The chemical problem at this site was a mixed surface. The target, a viral protein with a PD(D/E)XK endonuclease domain, offered hydrophobic side chains ringed by charged and polar groups, and an antibody Fv had to cover the former while leaving the latter satisfied.

Target sequence: MTTNIIGCIAEYKFAVFAMERGLQVSFPLLNTSPYDCIVESKTGLYKIQIKSVKKTRKNNRVFLRHADGKSYKNKDVDFFAVYFERMNGFFIFRYADVKQSVKLDSKKYLKNFNNFALL

Starting Fv: VH: QVQLVQSGAEVKKPGSSVKVSCKASGGSFSDSIIGWVRQAPGQGLEWVGSVIPEFGITNYARKFQGRVTITADKSSNIAYMELTSLRFEDTAVYYCARGRETDDDSITSFLAGGLEVWGQGTTVTVSS VL: QSALTQPPSASGSPGQSVTISCTGTYNDDRDYYFVSWYQQHAGKVPKLMIFEDSKRPSGVPDRFSGSKSGNTASLTVSGLQAEDEADYYCSSLIISRLITVFGGGTKLTVL

Predicted complex (target, then binder):
């Protein structure tokens, strides 16, 4: 199955999880956007980049970069939302709080798991 | 070496609330998961919920959501379980238990490594 | 939610081996992760006998062993002794929902 389908599924899962928690989610019409969706919360509108990790992957490290290895810019992304299929949930990271990669399934990220209140 | 000491037995009327305490001595809660498990007379073990004191993160069994509140005070090493709107079927022994210490940094080993240290249990009797 | 199914009873004679099973009843959420086993003597608090499917805490005799294959975990008590007479519970984390569940328990009788 292609990465485009996997990414699309993760975006729909994000929207469902976020709306269940009272957030509104908007998707750009064109695939040229540097972010995957916008979330509206009590505090504002936030640009979200969505990543996912299949439960069949042995390595839980997720690179928070474009496919070409370039960093996302703070003007283009406010948060990363990483679907961890093994735990059926999203790790939510503020752009400023993370570097180029994170190793999911680490105890230090328990506070980020399904923590949509960060938004 | 760590011991968990729970508050004493309680007799309560239906519709009331109970708050059971669990104090750690000889060690600390702060790096552990604290679970609450109950056992009705003649019945098996039933998960109530848990707290991770370091982060204040709680997880409740679906059966108890809306009626249970689990908290922990890191500075005093005391955890609490409060169950409201008590029913006759809530009559049980309520145990607190501390998760096994592990060097593994993984969430799964931390959450699923088993309950190693158990309190003596607190009998809660609901009768009219 | 998930349920863990155990036989309600098991028995054996001193010196024999007895195996108690623990089977998950649904797999569509998958996330039946790391099985623990607890021993509880009448009137006593539970004691952790096995964690992470097959590991023993310090002080648990090696005649207690655990294994897991697919959705079924097993606790084997070899060299059965009278003091092994107790109730045995399996427990697991449903990782996708971050909830813990217990099996219904197995009463082990030593004949």

All structures and outcomes were computed, not measured, so every effect on binding is a prediction. Numbering is sequential along each chain; H: and L: mark heavy and light chains, and unprefixed residues are the target's.

Initially, CDR-H3 placed H:Ile107 against Met87, Phe91 and helical Leu110, and hydrogen-bonded to the loop spanning Asp105 to Lys107. CDR-H2 covered Leu110 and Lys111, while CDR-L3 reached Met87, Asn88 and Phe113. Each mutant was built on and compared with the best design so far, the template, which changed only where stated.

## Mutant 1

With H:T108I, the predicted complex was tighter. The CDR-H3 threonine had offered only a backbone hydrogen bond to Asp105. Isoleucine kept it and added packing against Arg86, Met87 and Asp105, probably by filling space the smaller residue left open. This became the template.

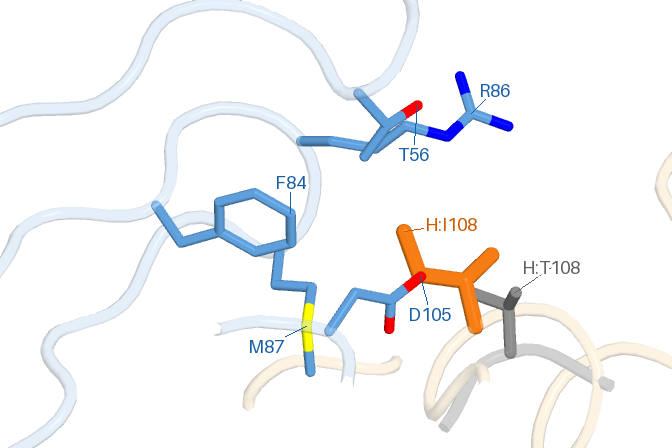
H:T108I near Arg86, Met87 and Asp105, with the old side chain gray, the new orange and target residues blue. These views use one predicted model apiece and draw its polar contacts as dashes; only those that persist from model to model count as bonds in the text.

## Mutant 2

The computed outcome of H:S106N was no real change in binding. Asparagine took over serine's hydrogen bond from CDR-H3 to Asp105, as a small polar residue can. Neighbouring backbone bonds to Asp105 were lost, while contacts with Lys103 and Leu110 appeared.

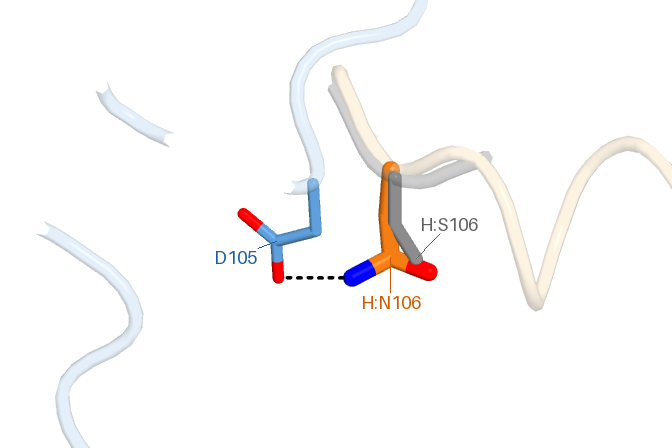
H:S106N beside Asp105.

## Mutant 3

H:I107M was expected to make binding neither stronger nor weaker. Flexible methionine preserved isoleucine's contacts and also reached Lys107 and Tyr109, apparently a fair exchange of one aliphatic shape for another.

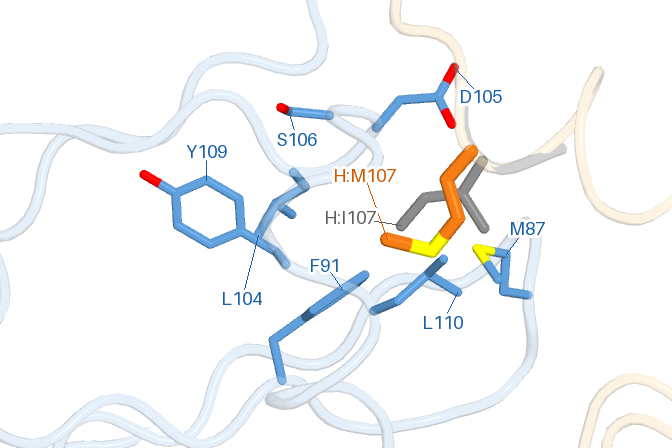
H:I107M among Met87, Phe91, Tyr109 and Leu110.

## Mutant 4

The H:I57W mutant was predicted to associate less readily than the template. Tryptophan still met Leu110 from CDR-H2, but H:Phe55 no longer did, suggesting that the indole crowded its neighbour.

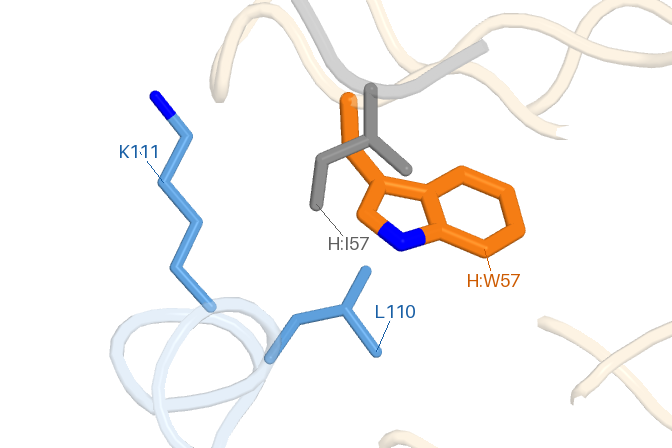
H:I57W near Leu110 and Lys111.

## Mutant 5

H:I57L + H:F110E + L:E52L greatly weakened predicted binding. H:Glu110 in CDR-H3 formed a salt bridge with Lys107, but both heavy-chain positions lost Leu110; the CDR-L2 position made no steady contact either way. An exposed ion pair may poorly repay lost hydrophobic cover, though no substitution was isolated.

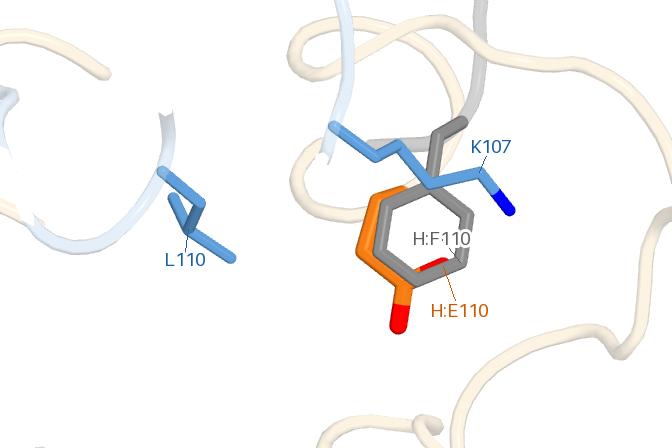
H:F110E near Lys107 and Leu110.

## Mutant 6

With H:S106P, the modelled complex was far weaker. Proline cannot donate serine's hydrogen bond to Asp105 and constrains the backbone. Either could have mattered, but the pose was too uncertain to interpret.

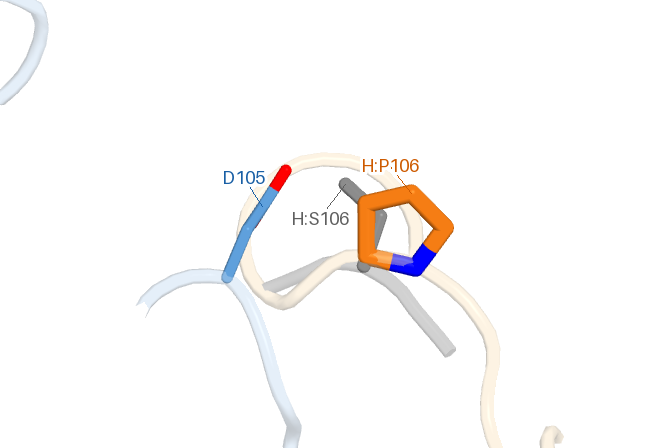
H:S106P beside Asp105.

## Mutant 7

The predicted outcome of H:D105G + L:D31E + L:S96I was a large loss of binding. Glycine gave up the CDR-H3 aspartate's hold on Ser106, keeping a backbone bond to Lys107. L:Ile96 in CDR-L3 traded Asn88 for Phe17, and L:Glu31 in CDR-L1 lost a marginal contact with Asn88. Their separate costs remained unresolved.

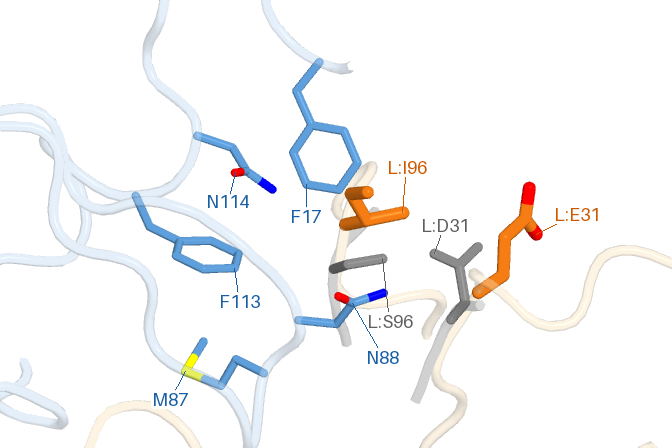
L:S96I and L:D31E with Phe17, Asn88, Phe113 and Asn114.

## Mutant 8

There was reason to expect stronger binding from L:S96N. Serine had rested against Asn88 and made a backbone hydrogen bond to Asn114. Asparagine retained both, bonded to the Asn88 backbone and reached Phe113, so its longer polar side chain seemed well matched here. This became the template.

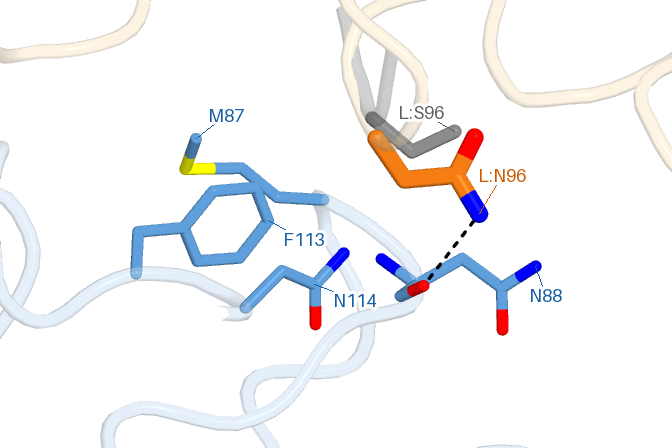
L:S96N among Asn88, Phe113 and Asn114.

## Mutant 9

The L:R30Y mutant was predicted to associate about as readily as the template. The CDR-L1 arginine had no steady partner; tyrosine lay against Phe17 and made a backbone bond to Asn88. L:Asn96 lost its own bond to Asn88, perhaps cancelling the gain.

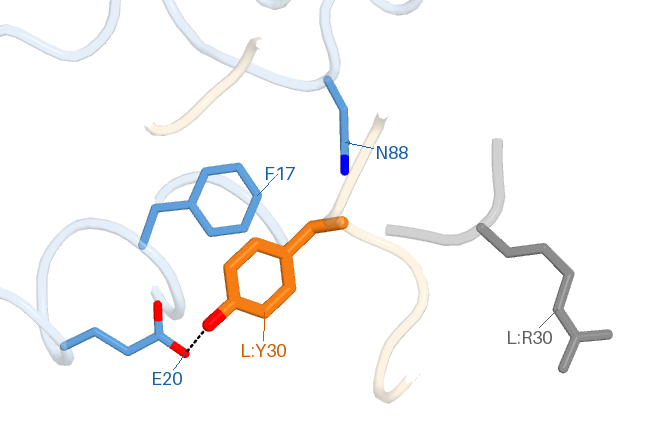
L:R30Y near Phe17 and Asn88, with the old binder laid onto the new pose.

## Mutant 10

H:I108R sharply weakened predicted binding. Arginine abandoned Met87 and only grazed Asp105, and H:Ser106 lost its bond to that aspartate. A long cation presumably fitted badly on a nonpolar patch beside Arg86.

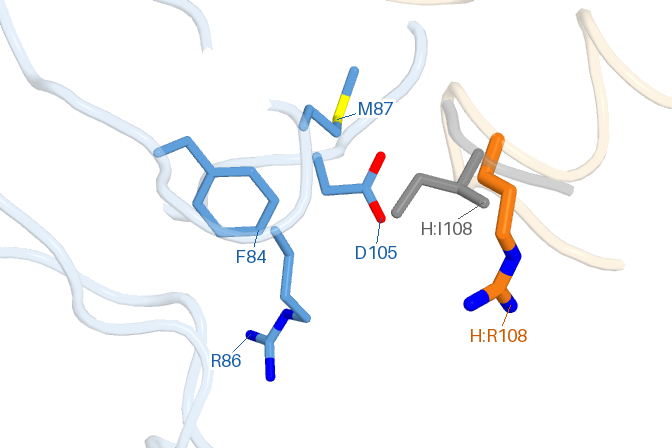
H:I108R near Arg86, Met87 and Asp105.

## Mutant 11

With L:N96I, the computed complex was much weaker. The contacts with Asn88 and Phe113 vanished, leaving a faint touch on Asn114. Isoleucine matches asparagine in approximate size, but branches early and lacks a polar group, which probably explained the loss.

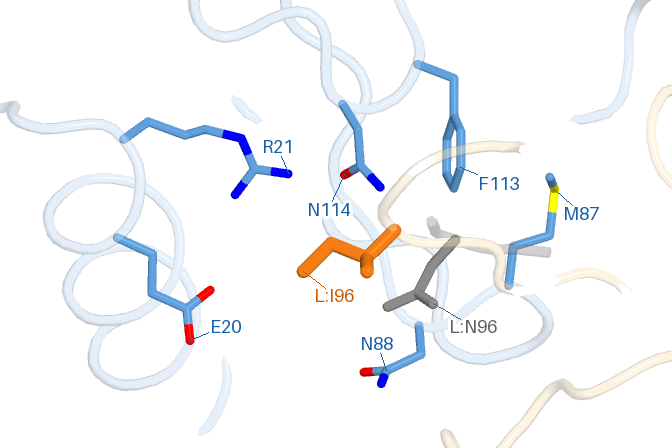
L:N96I with Asn88, Phe113 and Asn114.

## Mutant 12

The modelled outcome of H:S106R was a loss of binding. Despite the attractive charge of Asp105, arginine merely brushed it and Lys107. Serine's hydrogen bond disappeared and H:Ile108 left Met87, suggesting that arginine was too long for this position.

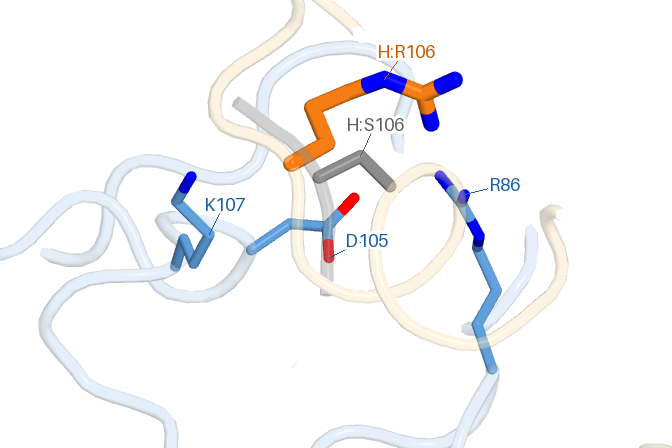
H:S106R near Arg86, Asp105 and Lys107.

## Mutant 13

H:I107W was expected to make binding far weaker. Tryptophan reached Phe84 and bonded to the Leu104 backbone, but relinquished Met87 and Ser106, while CDR-H2 lost contacts with Leu110 and Lys111. The rigid ring apparently shifted the interface where methionine had adapted.

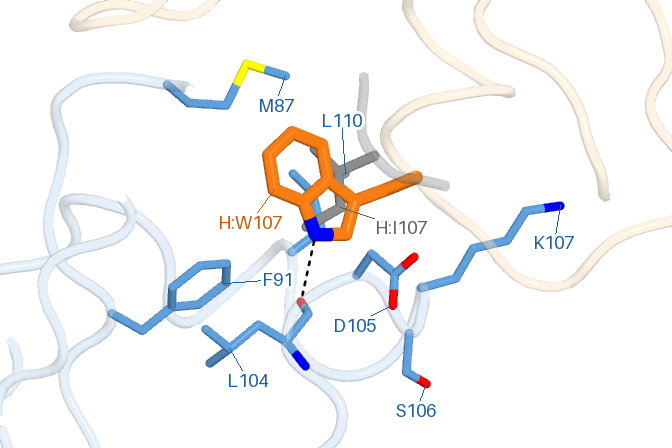
H:I107W among Met87, Phe91, Leu104 and Leu110.

## Mutant 14

The L:Y32N mutant was predicted to associate as readily as the template. The CDR-L1 tyrosine had leaned on Arg86 and Asn88. Asparagine kept Asn88 and bonded to the backbones of Glu85 and Arg86, seemingly an even trade of packing for hydrogen bonds.

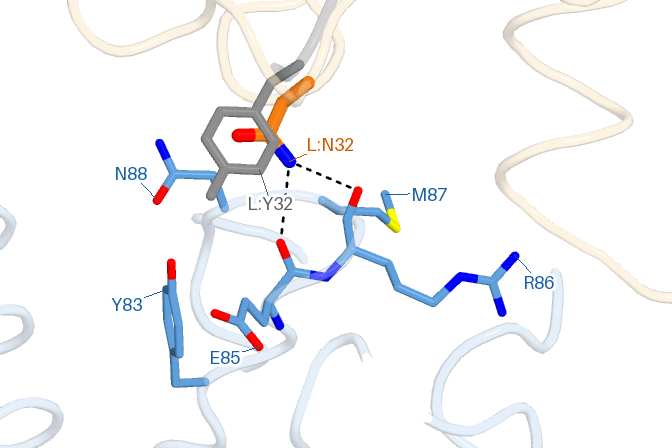
L:Y32N near Glu85, Arg86 and Asn88.

## Mutant 15

L:D31N left predicted binding essentially unchanged. Aspartate had scarcely reached Lys55 and asparagine found no steady partner, so this peripheral charge probably contributed little.

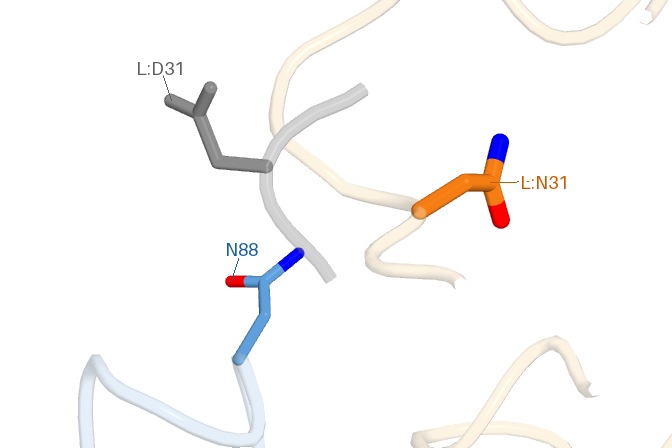
L:D31N near Asn88, with the old binder laid onto the new pose.

## Mutant 16

With H:D31G + H:S106N + L:R30Y, the predicted complex was tighter. H:Asn106 kept the bond to Asp105, H:Phe55 gained Lys108, and backbone bonding to Asp105 rearranged. Neither H:Gly31 in CDR-H1 nor L:Tyr30 made steady contact. H:S106N and L:R30Y had each been neutral alone, and H:D31G was never tested separately, so the gain had no clear source. All three entered the template.

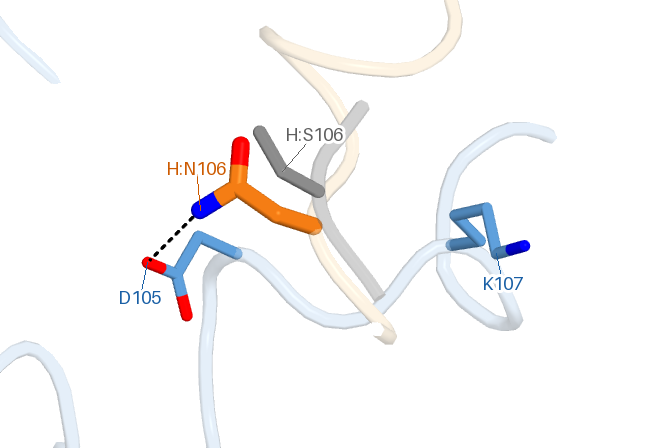
H:S106N near Asp105 and Lys107.

## Mutant 17

The computed outcome of H:I108T was a large loss of binding. Restoring threonine removed the packing on Arg86 and left Met87 only just within reach, reinforcing the inference that this position needed nonpolar bulk.

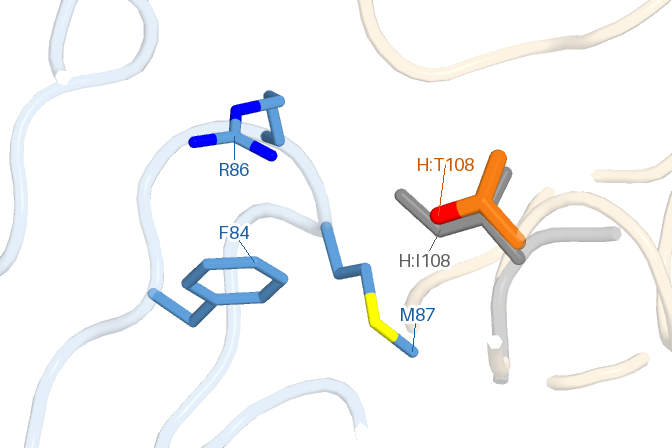
H:I108T near Arg86 and Met87.

## What the target asked of a binder

The best design was mutant 16, carrying H:D31G + H:S106N + H:T108I + L:R30Y + L:S96N. Its interface was confidently modelled, and it was predicted to bind far better than the starting Fv.

Final Fv: VH: QVQLVQSGAEVKKPGSSVKVSCKASGGSFSGSIIGWVRQAPGQGLEWVGSVIPEFGITNYARKFQGRVTITADKSSNIAYMELTSLRFEDTAVYYCARGRETDDDNIISFLAGGLEVWGQGTTVTVSS VL: QSALTQPPSASGSPGQSVTISCTGTYNDDYDYYFVSWYQQHAGKVPKLMIFEDSKRPSGVPDRFSGSKSGNTASLTVSGLQAEDEADYYCSSLIINRLITVFGGGTKLTVL

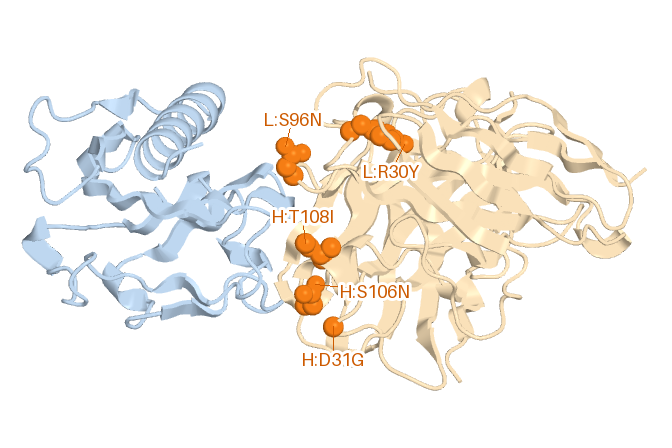
The final complex, with the target pale blue, the binder pale orange and side chains differing from the start as orange spheres.

The predictions favored a moderately sized aliphatic core: isoleucine or methionine at H:107 against Met87, Phe91 and Leu110, and isoleucine at H:108 against Arg86 and Met87. H:Ile52, H:Phe55, H:Ile57, H:Phe110 and H:Leu111 completed the cover over Leu110, and L:Ile95 that over Met87.

Around this core they favored short polar side chains: serine or asparagine at H:106 for Asp105, and asparagine at L:96 for the Asn88 backbone. H:Asp105 held Ser106 and Lys107, although its contribution was never isolated. CDR-L1 was comparatively forgiving.

They disfavored tryptophan at H:57 or H:107, arginine or proline at H:106, arginine or threonine at H:108, and isoleucine at L:96. New contacts, even a salt bridge, did not rescue mutants that gave up packing on Met87 or Leu110.